The target is a bacterial ABM domain-containing protein: MSITVNLYYSGINGNARKFAEEMENSGTAAAIRNEDGNEKYEYFFPMNDPETVLLIDSWRDQNAIDAHHASPMMTTIAHLRNKYDLHMKVERYVSDTVEVPSSDVKFIRE

The starting antibody Fv, numbered sequentially along each chain, is: VH: QVQLQESGPGLVKPSQTLSLTCSFSGFSVSPWGAAYGWIRQPSGKGLEWLAHIYAGKTANYNPSLKSRLTISKDTSKNQVSLKITSVTAADTAVYFCARLDNYDLNFDSWGQGTLVTVSS VL: DIQMTQSTSSLSASVGDRVTITCRASQSIIAGLNWYQQKPGKAVKLLIYWASNLESGVPSRFSGSGSGTDYTLTISSLQQEDFATYFCQQHYDKPYTFGQGTKLEIK

Co-folded model of the target and the binder:
Amino acid sequence: MSITVNLYYSGINGNARKFAEEMENSGTAAAIRNEDGNEKYEYFFPMNDPETVLLIDSWRDQNAIDAHHASPMMTTIAHLRNKYDLHMKVERYVSDTVEVPSSDVKFIRE
Amino acid sequence: QVQLQESGPGLVKPSQTLSLTCSFSGFSVSPWGAAYGWIRQPSGKGLEWLAHIYAGKTANYNPSLKSRLTISKDTSKNQVSLKITSVTAADTAVYFCARLDNYDLNFDSWGQGTLVTVSS
Amino acid sequence: DIQMTQSTSSLSASVGDRVTITCRASQSIIAGLNWYQQKPGKAVKLLIYWASNLESGVPSRFSGSGSGTDYTLTISSLQQEDFATYFCQQHYDKPYTFGQGTKLEIK
Repeated sequence: MSITVNLYYSGINGNARKFAEEMENSGTAAAIRNEDGNEKYEYFFPMNDPETVLLIDSWRDQNAIDAHHASPMMTTIAHLRNKYDLHMKVERYVSDTVEVPSSDVKFIRE
Repeated sequence: QVQLQESGPGLVKPSQTLSLTCSFSGFSVSPWGAAYGWIRQPSGKGLEWLAHIYAGKTANYNPSLKSRLTISKDTSKNQVSLKITSVTAADTAVYFCARLDNYDLNFDSWGQGTLVTVSS
Repeated sequence: DIQMTQSTSSLSASVGDRVTITCRASQSIIAGLNWYQQKPGKAVKLLIYWASNLESGVPSRFSGSGSGTDYTLTISSLQQEDFATYFCQQHYDKPYTFGQGTKLEIK
């Protein structure tokens, strides 16, 4: 069962967005997406909260998350989070994989 | 708040295997932000990180000791265990169980420690 | 391995004193450093993480500073309960390593 974690990073003076930009521009986010078992690693900006960034972070299973946490990548992430003085709120979900309802299929683009 | 309690044999003879158990309680399941592990302190000396194990049972070991260490986790019992093979007097120490926060990379909760003496 | 050196093994002070404990890394650890307090028979306590961040529940008289290879823990007005051994620890690279400790004693 895939595991999805929503990480809400918050800071001041636009620091959460600067953090997300550095994660992308440094190639760190791309490296994480290439890790075995990563299924999604994407930053989103809330429309009405300029000081929060959402990371949607999905993994194949707990073993994939463990490998990520054991990697040197975590030192890079933790350093950047400290550099920008960020705090985070974490929500964890397990996928409930069912077929798309037939009423929704027409809204889904391939 | 997590509470950690070490359990160990007290006395072990040279060449035997040292087995330690850490029980943890009072902790709501962290989403995935913690590992549990072992740090030791020989008498009058500094602290030495030994190993830690993640929720999915992936482990990291101190390379200087890796060939003699095995860390394991029993999730149903909320326990983490460490085995050290072929012990010598150099393995005499207080052994601490500790929780590692995966995001800030700090040991934010520790047990009180258990003394293990390796002696004939 | 990154070696952590606390050059002072023992330090004597009185209640109310300002105390500074130092820690040096064998290479730059980019603030990847924690401070811990150890009292005999007690669980070790995290005080400071990422060189300068105060852990929740730790009194504000504790502070940390430093960069690169040189780090300090400061106690601004020493209290009776602060007599303990203090360790630094780096988490920049595995294996995680600790300083030898600085024992703070009553003068």

All structures and effects described here are computed predictions, not measurements, and real binding may differ.

## Mutant 1

Do heavy p.Tyr103Gln and light p.Trp50Tyr leave binding increased, decreased or unchanged?

Predicted binding is increased, and both mutations are carried forward. Like the tyrosine, heavy Gln103 rests against target Met88 and makes a backbone hydrogen bond to target Arg81, but it also bonds to target His69. Light Tyr50 keeps the tryptophan's contacts with target Ala78, His79 and Asn82 and adds a hydrogen bond to the His79 backbone. Either new bond could contribute.

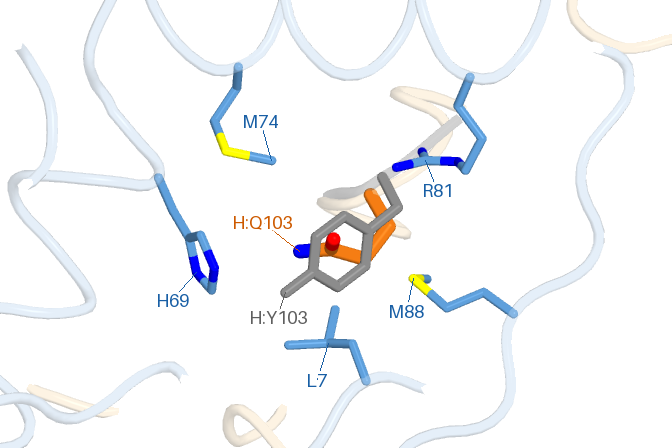
Heavy p.Tyr103Gln, with the old side chain gray, the new one orange, and target residues including His69, Arg81 and Met88 blue. In every panel, a dashed line is a polar contact in that particular model; the description keeps to bonds found in a majority of the models.

## Mutant 2

How does a mutant with heavy p.Gln103Tyr and light p.Ala31Asp bind compared with the running best?

It is predicted to bind more tightly and becomes the running best. The restored heavy Tyr103 gives up the bond to target His69 but now nestles among target Leu7, Met74, Met88 and Val90, a hydrophobic group well suited to a ring. Light Ala31 only grazes target Asn82, and its replacement has no stable contact, so the ring's packing is the more visible explanation.

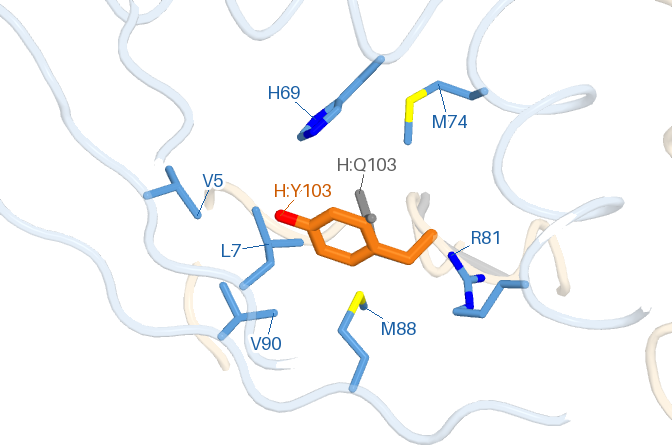
Heavy p.Gln103Tyr beside target Leu7, Met74, Met88 and Val90.

## Mutant 3

Before I order heavy p.Tyr54Phe, p.Lys57Tyr and p.Thr58Asn with light p.Asn53Leu, do they hurt binding?

Yes, predicted binding suffers badly. In the running best, all three heavy residues engage target Asp66, and light Asn53 hydrogen-bonds to target Asn82, which a leucine side chain cannot do. Disturbing these polar contacts may be responsible, but the mutant cannot be placed reliably on the target, so its own contacts are unknown.

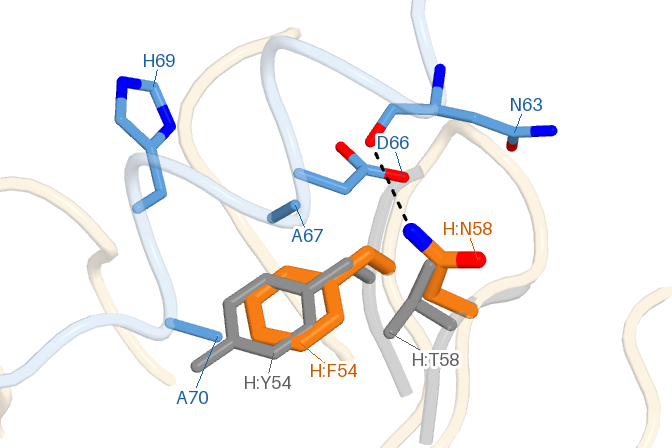
Heavy p.Tyr54Phe and p.Thr58Asn near target Asp66, His69 and Ala70.

## Mutant 4

How would heavy p.Asp104Gly and light p.Tyr50Arg change the interaction?

They are expected to weaken it greatly. Glycine removes the salt bridge between heavy Asp104 and target Arg81, while light Arg50 brings a positive charge near that same arginine and loses the tyrosine's hold on target His79. Trading attraction for repulsion plausibly outweighs the new hydrogen bonds from light Asp31 to target His79 and Asn82.

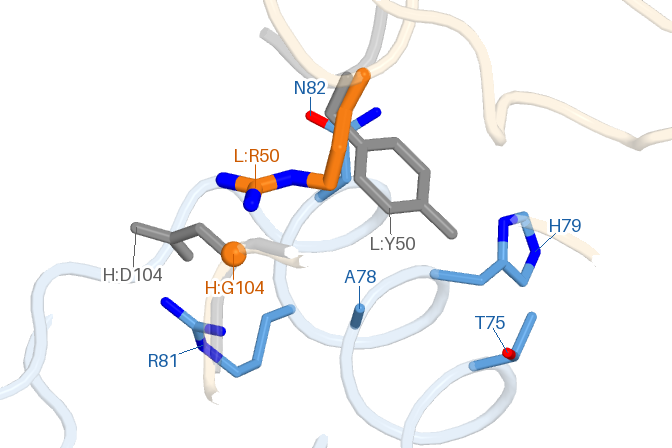
Light p.Tyr50Arg and heavy p.Asp104Gly with target His79, Arg81 and Asn82.

## Mutant 5

My budget covers only improvements in binding. Does light p.Asn53Ser with light p.Tyr92His qualify?

It doesn't; predicted binding goes down. Light Asn53 hydrogen-bonds to target Asn82 and light Tyr92 lies against target Thr75, whereas their replacements hardly reach those partners. Both new side chains are smaller, which suggests that polarity is of little use here without enough length.

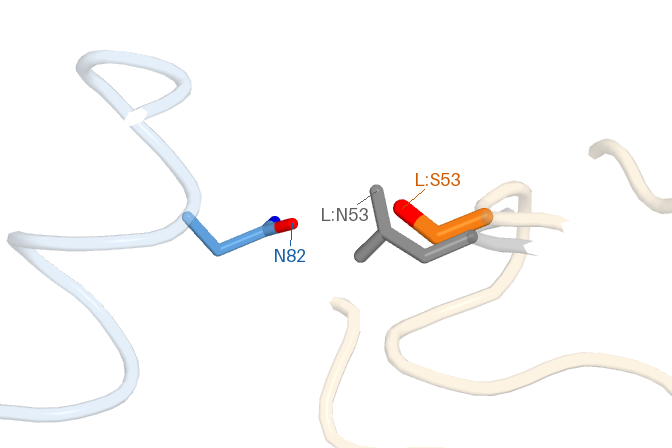
Light p.Asn53Ser next to target Asn82.

## Mutant 6

In which direction do heavy p.Lys57Asp and p.Asn60Val shift affinity?

Upward; affinity is predicted to rise, and both mutations join the running best. The contacts do not explain why. Heavy residue 57 keeps its backbone hydrogen bond to target Asp66 despite the charge reversal, and heavy residue 60 only skims target Ala70 before and after.

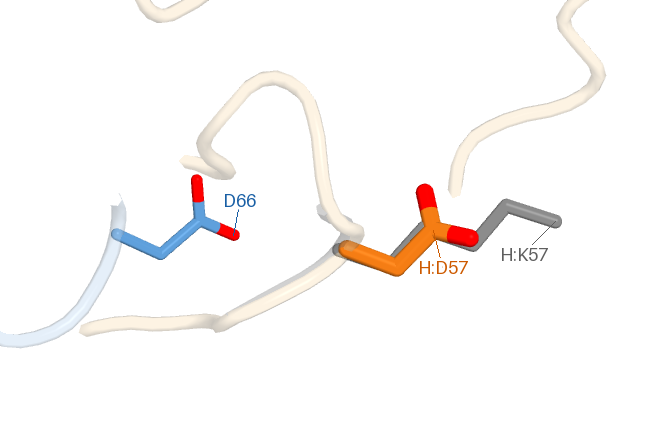
Heavy p.Lys57Asp next to target Asp66.

## Mutant 7

Is binding increased, decreased or unchanged by heavy p.Tyr54His and p.Asn102Tyr?

It is sharply decreased in the prediction, although the contacts show no clear cause. Heavy His54 still meets target Asp66, His69 and Ala70, and heavy Tyr102 both touches and hydrogen-bonds to target His69, as the asparagine does. A smaller ring at one position or extra bulk at the other may fit the same partners less well.

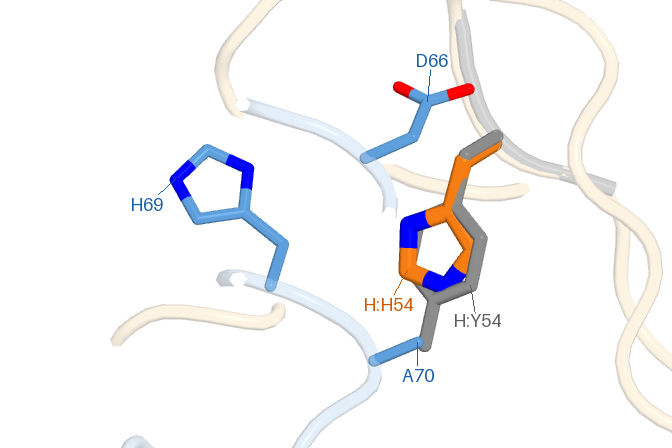
Heavy p.Tyr54His against target Asp66, His69 and Ala70.

## Mutant 8

How does binding with heavy p.Gly56Ala and light p.Tyr50Arg compare with the running best?

It is predicted to be about the same, so neither mutation is kept. Heavy Ala56 retains the backbone bond to target Asp66 and adds contact with target Gln62 and Asn63. Light Arg50 lets go of target His79, which light Asp31 picks up. Since the arginine is tolerated here with heavy Asp104 present, losing that aspartate is probably central to the drop in mutant 4.

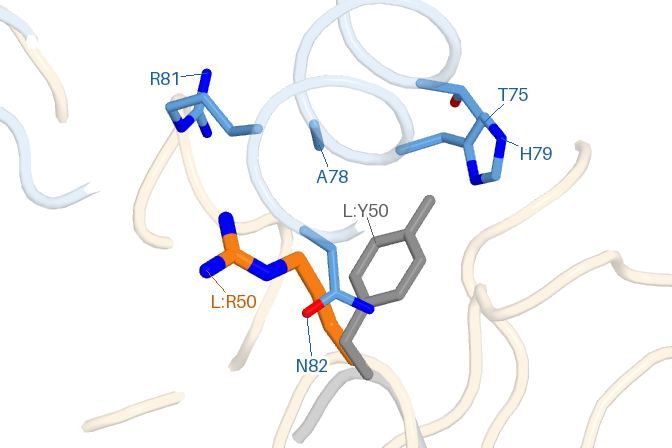
Light p.Tyr50Arg near target Ala78, His79, Arg81 and Asn82.

## Mutant 9

If I order heavy p.Gly56Ala with light p.Tyr50Trp, does binding suffer?

No, the pair is essentially neutral in the prediction, and the running best stands. Heavy Ala56 again reaches target Gln62 and Asn63. Light Trp50 covers target Ala78, His79 and Asn82 but lacks the tyrosine's bond to the His79 backbone. This mutant differs from the previous one only at light position 50, which appears to accept several large side chains.

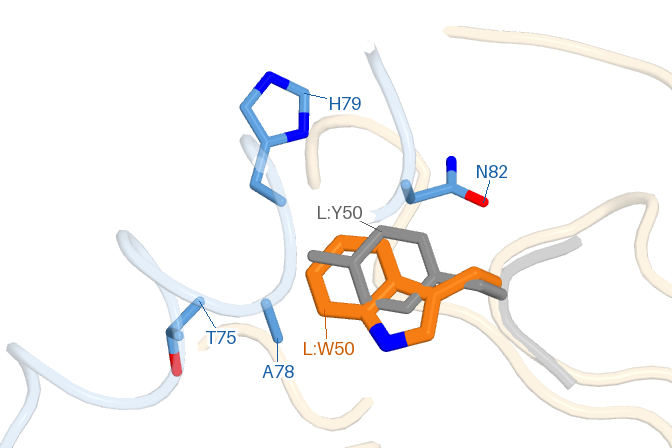
Light p.Tyr50Trp beside target Ala78, His79 and Asn82.

## Mutant 10

What would heavy p.Gly33Met and p.Ala55Ser do to the interaction?

They are expected to leave it much as it is, and neither is carried forward. Heavy Ser55 turns a simple contact with target Gln62 into a hydrogen bond. Heavy Met33 reaches target Val90, while heavy Tyr103 leaves Val90 and engages target His69. These gains and losses may cancel.

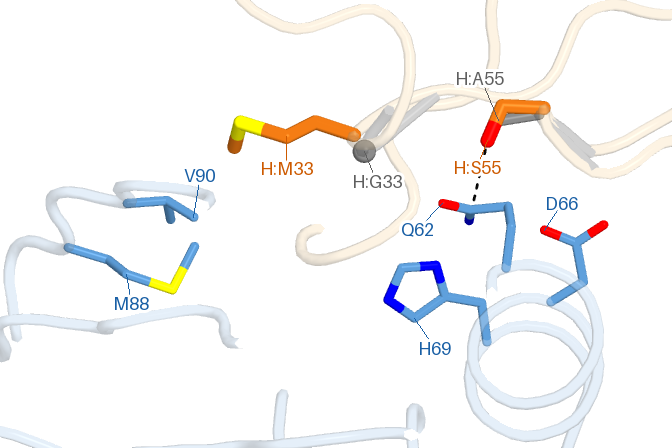
Heavy p.Ala55Ser and p.Gly33Met with target Gln62, His69 and Val90.

## Mutant 11

If I pay only for tighter binders, does heavy p.Tyr54Phe and p.Thr58Ser plus light p.Ile30Asn and p.Asn53Gly make the cut?

It doesn't; computed binding falls. Heavy Phe54 and light Asn30 preserve their predecessors' packing. Heavy Ser58, however, keeps only the backbone bond of the threonine's two hydrogen bonds to target Asp66, and light Gly53 loses the bond to target Asn82. These missing bonds are plausible causes, though the four mutations cannot be separated.

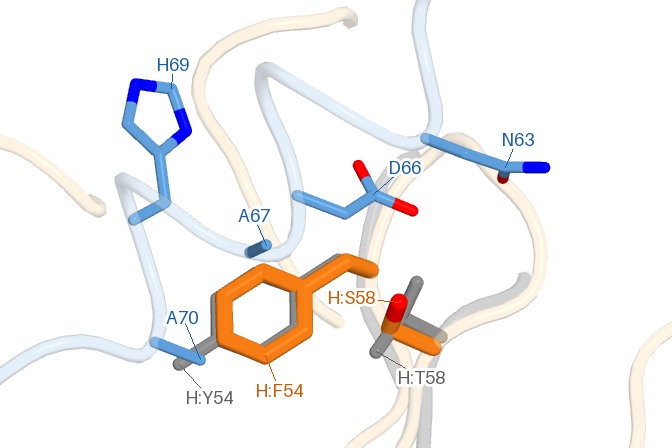
Heavy p.Tyr54Phe and p.Thr58Ser near target Asp66, His69 and Ala70.

## Mutant 12

Which way does affinity move with heavy p.Tyr54Arg and p.Tyr103Leu?

Downward; predicted affinity drops steeply. In the running best, heavy Tyr54 lies along the target helix at Asp66, His69 and Ala70, and heavy Tyr103 occupies the hydrophobic patch around target Met88. Removing both rings may take away two supports at once, but no trustworthy bound arrangement emerges to confirm this.

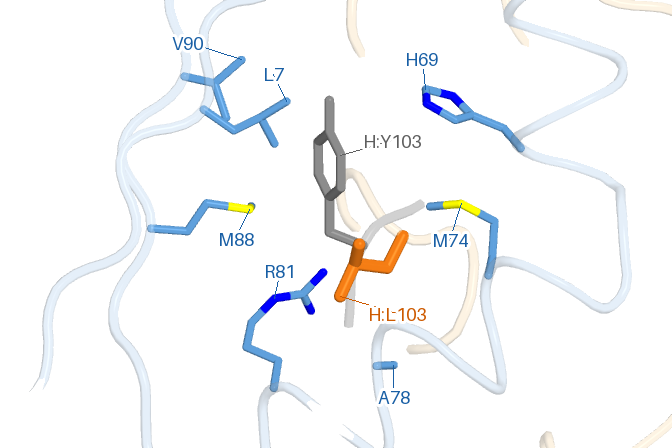
Heavy p.Tyr103Leu, overlaid on the earlier design's pose, with target Leu7, Met74, Met88 and Val90.

## Mutant 13

Do heavy p.Ala55Ser and p.Tyr103Phe increase binding, decrease it or leave it unchanged?

They decrease predicted binding. Heavy Phe103 holds on to target Met74, Met88 and Arg81 but no longer reaches target Leu7 or Val90. Heavy Ser55 touches target Gln62 as the alanine does. Because that serine also appears in the neutral mutant 10, the missing tyrosine hydroxyl is the likelier cause, perhaps by altering how the ring sits.

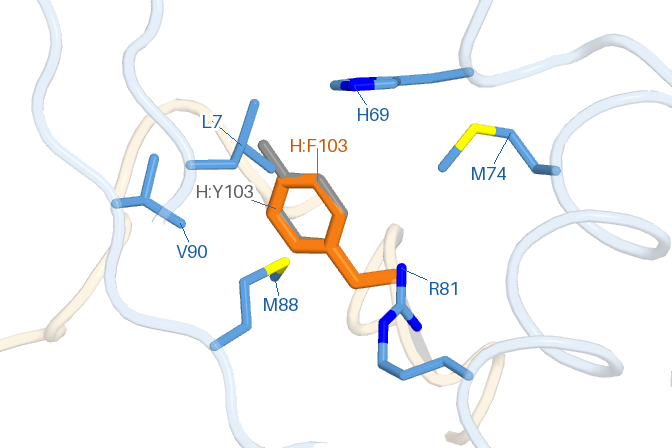
Heavy p.Tyr103Phe among target Leu7, Met74, Met88 and Val90.

## Mutant 14

How does a mutant combining heavy p.Gly33Glu and p.Ala55Ser with light p.Tyr50Trp and p.His91Pro compare with the running best?

It is modelled to bind more tightly, and all four mutations are kept. Heavy Ser55 hydrogen-bonds to target Gln62. Light Trp50 loses the tyrosine's bond to target His79 but extends to target Thr75 and makes a backbone bond to target Asn82. Elsewhere, light Asp31 engages target His79 and heavy Tyr54 bonds to the backbone of target His69.

Heavy Glu33 and light Pro91 scarcely meet the target and might act through loop shape. The serine and tryptophan each appear in neutral mutants too, so the gain may depend on the combination.

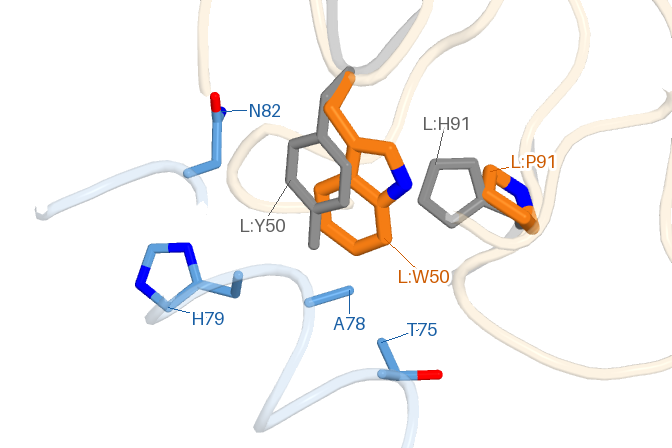
Light p.Tyr50Trp and p.His91Pro with target Thr75, Ala78, His79 and Asn82.

## Mutant 15

Before heavy p.Glu33Ala and p.Tyr103Ala go on my order sheet, do they harm binding?

Yes, predicted binding suffers. Heavy Ala103 keeps the backbone bond to target Arg81, but a methyl group cannot span target Leu7, Met74, Met88 and Val90. Light Asp31 also loses its bonds to target His79 and Asn82. Heavy position 33 gives up only a glancing contact, so the absent ring probably matters more.

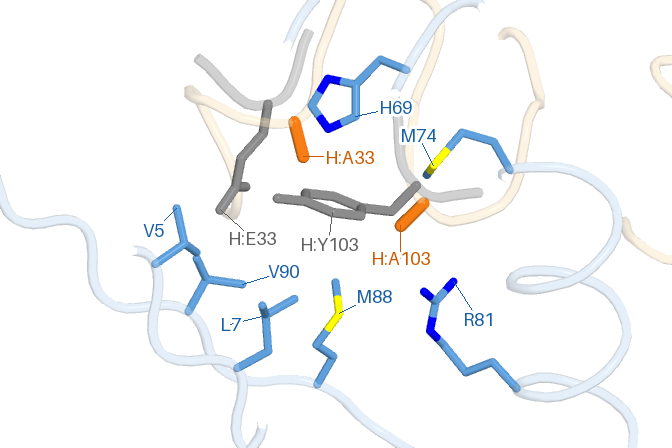
Heavy p.Tyr103Ala and p.Glu33Ala near target Leu7, Met74, Met88 and Val90.

## Mutant 16

How would heavy p.Glu33Asp and p.Leu105Ile affect the interaction?

They are predicted to make little difference, and the running best stays. Heavy Asp33 loses a faint contact with target Val90, while heavy Ile105 stays on target Met74 but leaves target Thr75. Both mutations conserve side-chain chemistry, and the lost contacts seem dispensable.

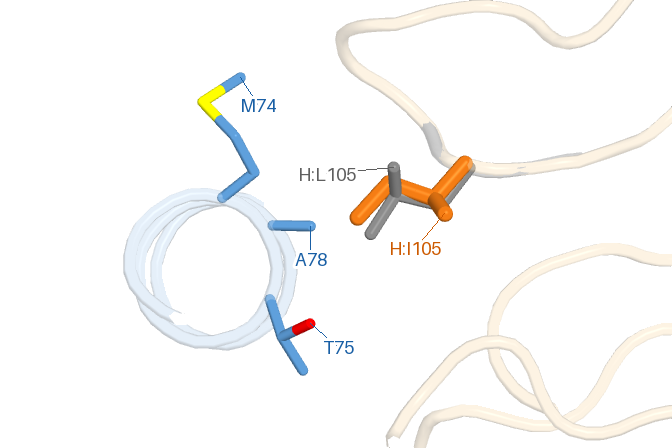
Heavy p.Leu105Ile beside target Met74, Thr75 and Ala78.

## Mutant 17

With funds only for improved binding, should I count heavy p.Gly56Arg plus p.Leu105Tyr?

No; predicted binding falls a long way. Heavy Arg56 adds contact with target Gln62 and Asn63, and heavy Tyr105 trades target Thr75 for a bond to the backbone of target His69. Meanwhile heavy Asp57 and Thr58 lose their hydrogen bonds to target Asp66, although heavy Ser55 gains bonds to it. Either bulky replacement may shift the loop around that aspartate.

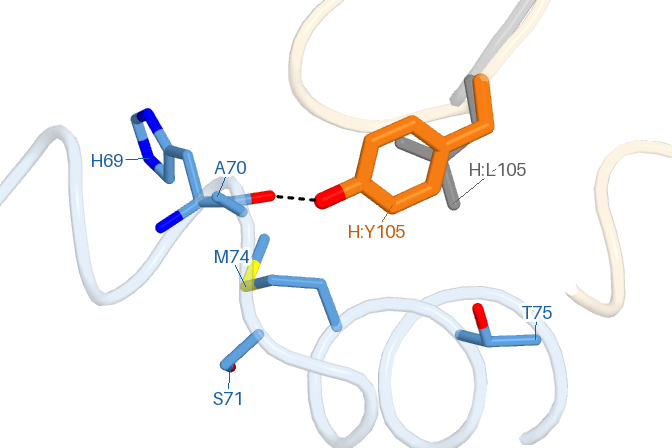
Heavy p.Leu105Tyr near target His69, Met74 and Thr75.

## The overall picture

Which design ranks highest?

Mutant 14 does, with predicted binding far better than the start. It carries heavy p.Gly33Glu, p.Ala55Ser, p.Lys57Asp and p.Asn60Val, and light p.Ala31Asp and p.His91Pro. Heavy Tyr103 and light Trp50 match the starting design again.

Its sequence is: VH: QVQLQESGPGLVKPSQTLSLTCSFSGFSVSPWEAAYGWIRQPSGKGLEWLAHIYSGDTAVYNPSLKSRLTISKDTSKNQVSLKITSVTAADTAVYFCARLDNYDLNFDSWGQGTLVTVSS VL: DIQMTQSTSSLSASVGDRVTITCRASQSIIDGLNWYQQKPGKAVKLLIYWASNLESGVPSRFSGSGSGTDYTLTISSLQQEDFATYFCQQPYDKPYTFGQGTKLEIK

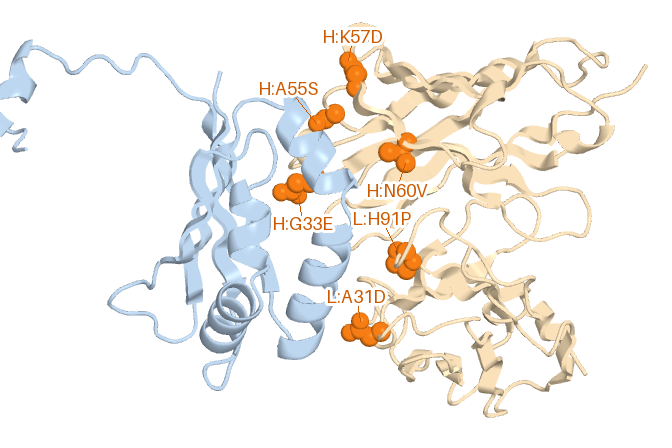
The whole final complex, with the target pale blue, the binder pale orange and side chains that differ from the start as orange spheres.

What does this target want from a binder?

The predictions favor tyrosine at heavy 103 against target Leu7, Met74, Met88 and Val90, although glutamine appears in one improved mutant. Around it, they favor heavy Asn102 at target His69, an acidic heavy Asp104 opposite target Arg81, and leucine or isoleucine at heavy 105 on target Met74. They also favor heavy Tyr54 along the helix bearing target Asp66, with that aspartate held by the backbone of heavy residues 56 to 58 and the heavy Thr58 hydroxyl.

On the light chain, the preferred pattern is a large residue at 50 over target Ala78, polar Asp31 and Asn53 near target His79 and Asn82, and Tyr92 on target Thr75.

Because the mutations come in groups, these preferences remain inferences. The predictions argue against removing the salt bridge, replacing heavy Tyr54 or light Asn53, trimming heavy Tyr103 to a purely hydrophobic residue, and adding bulk at heavy 56 and 105 together.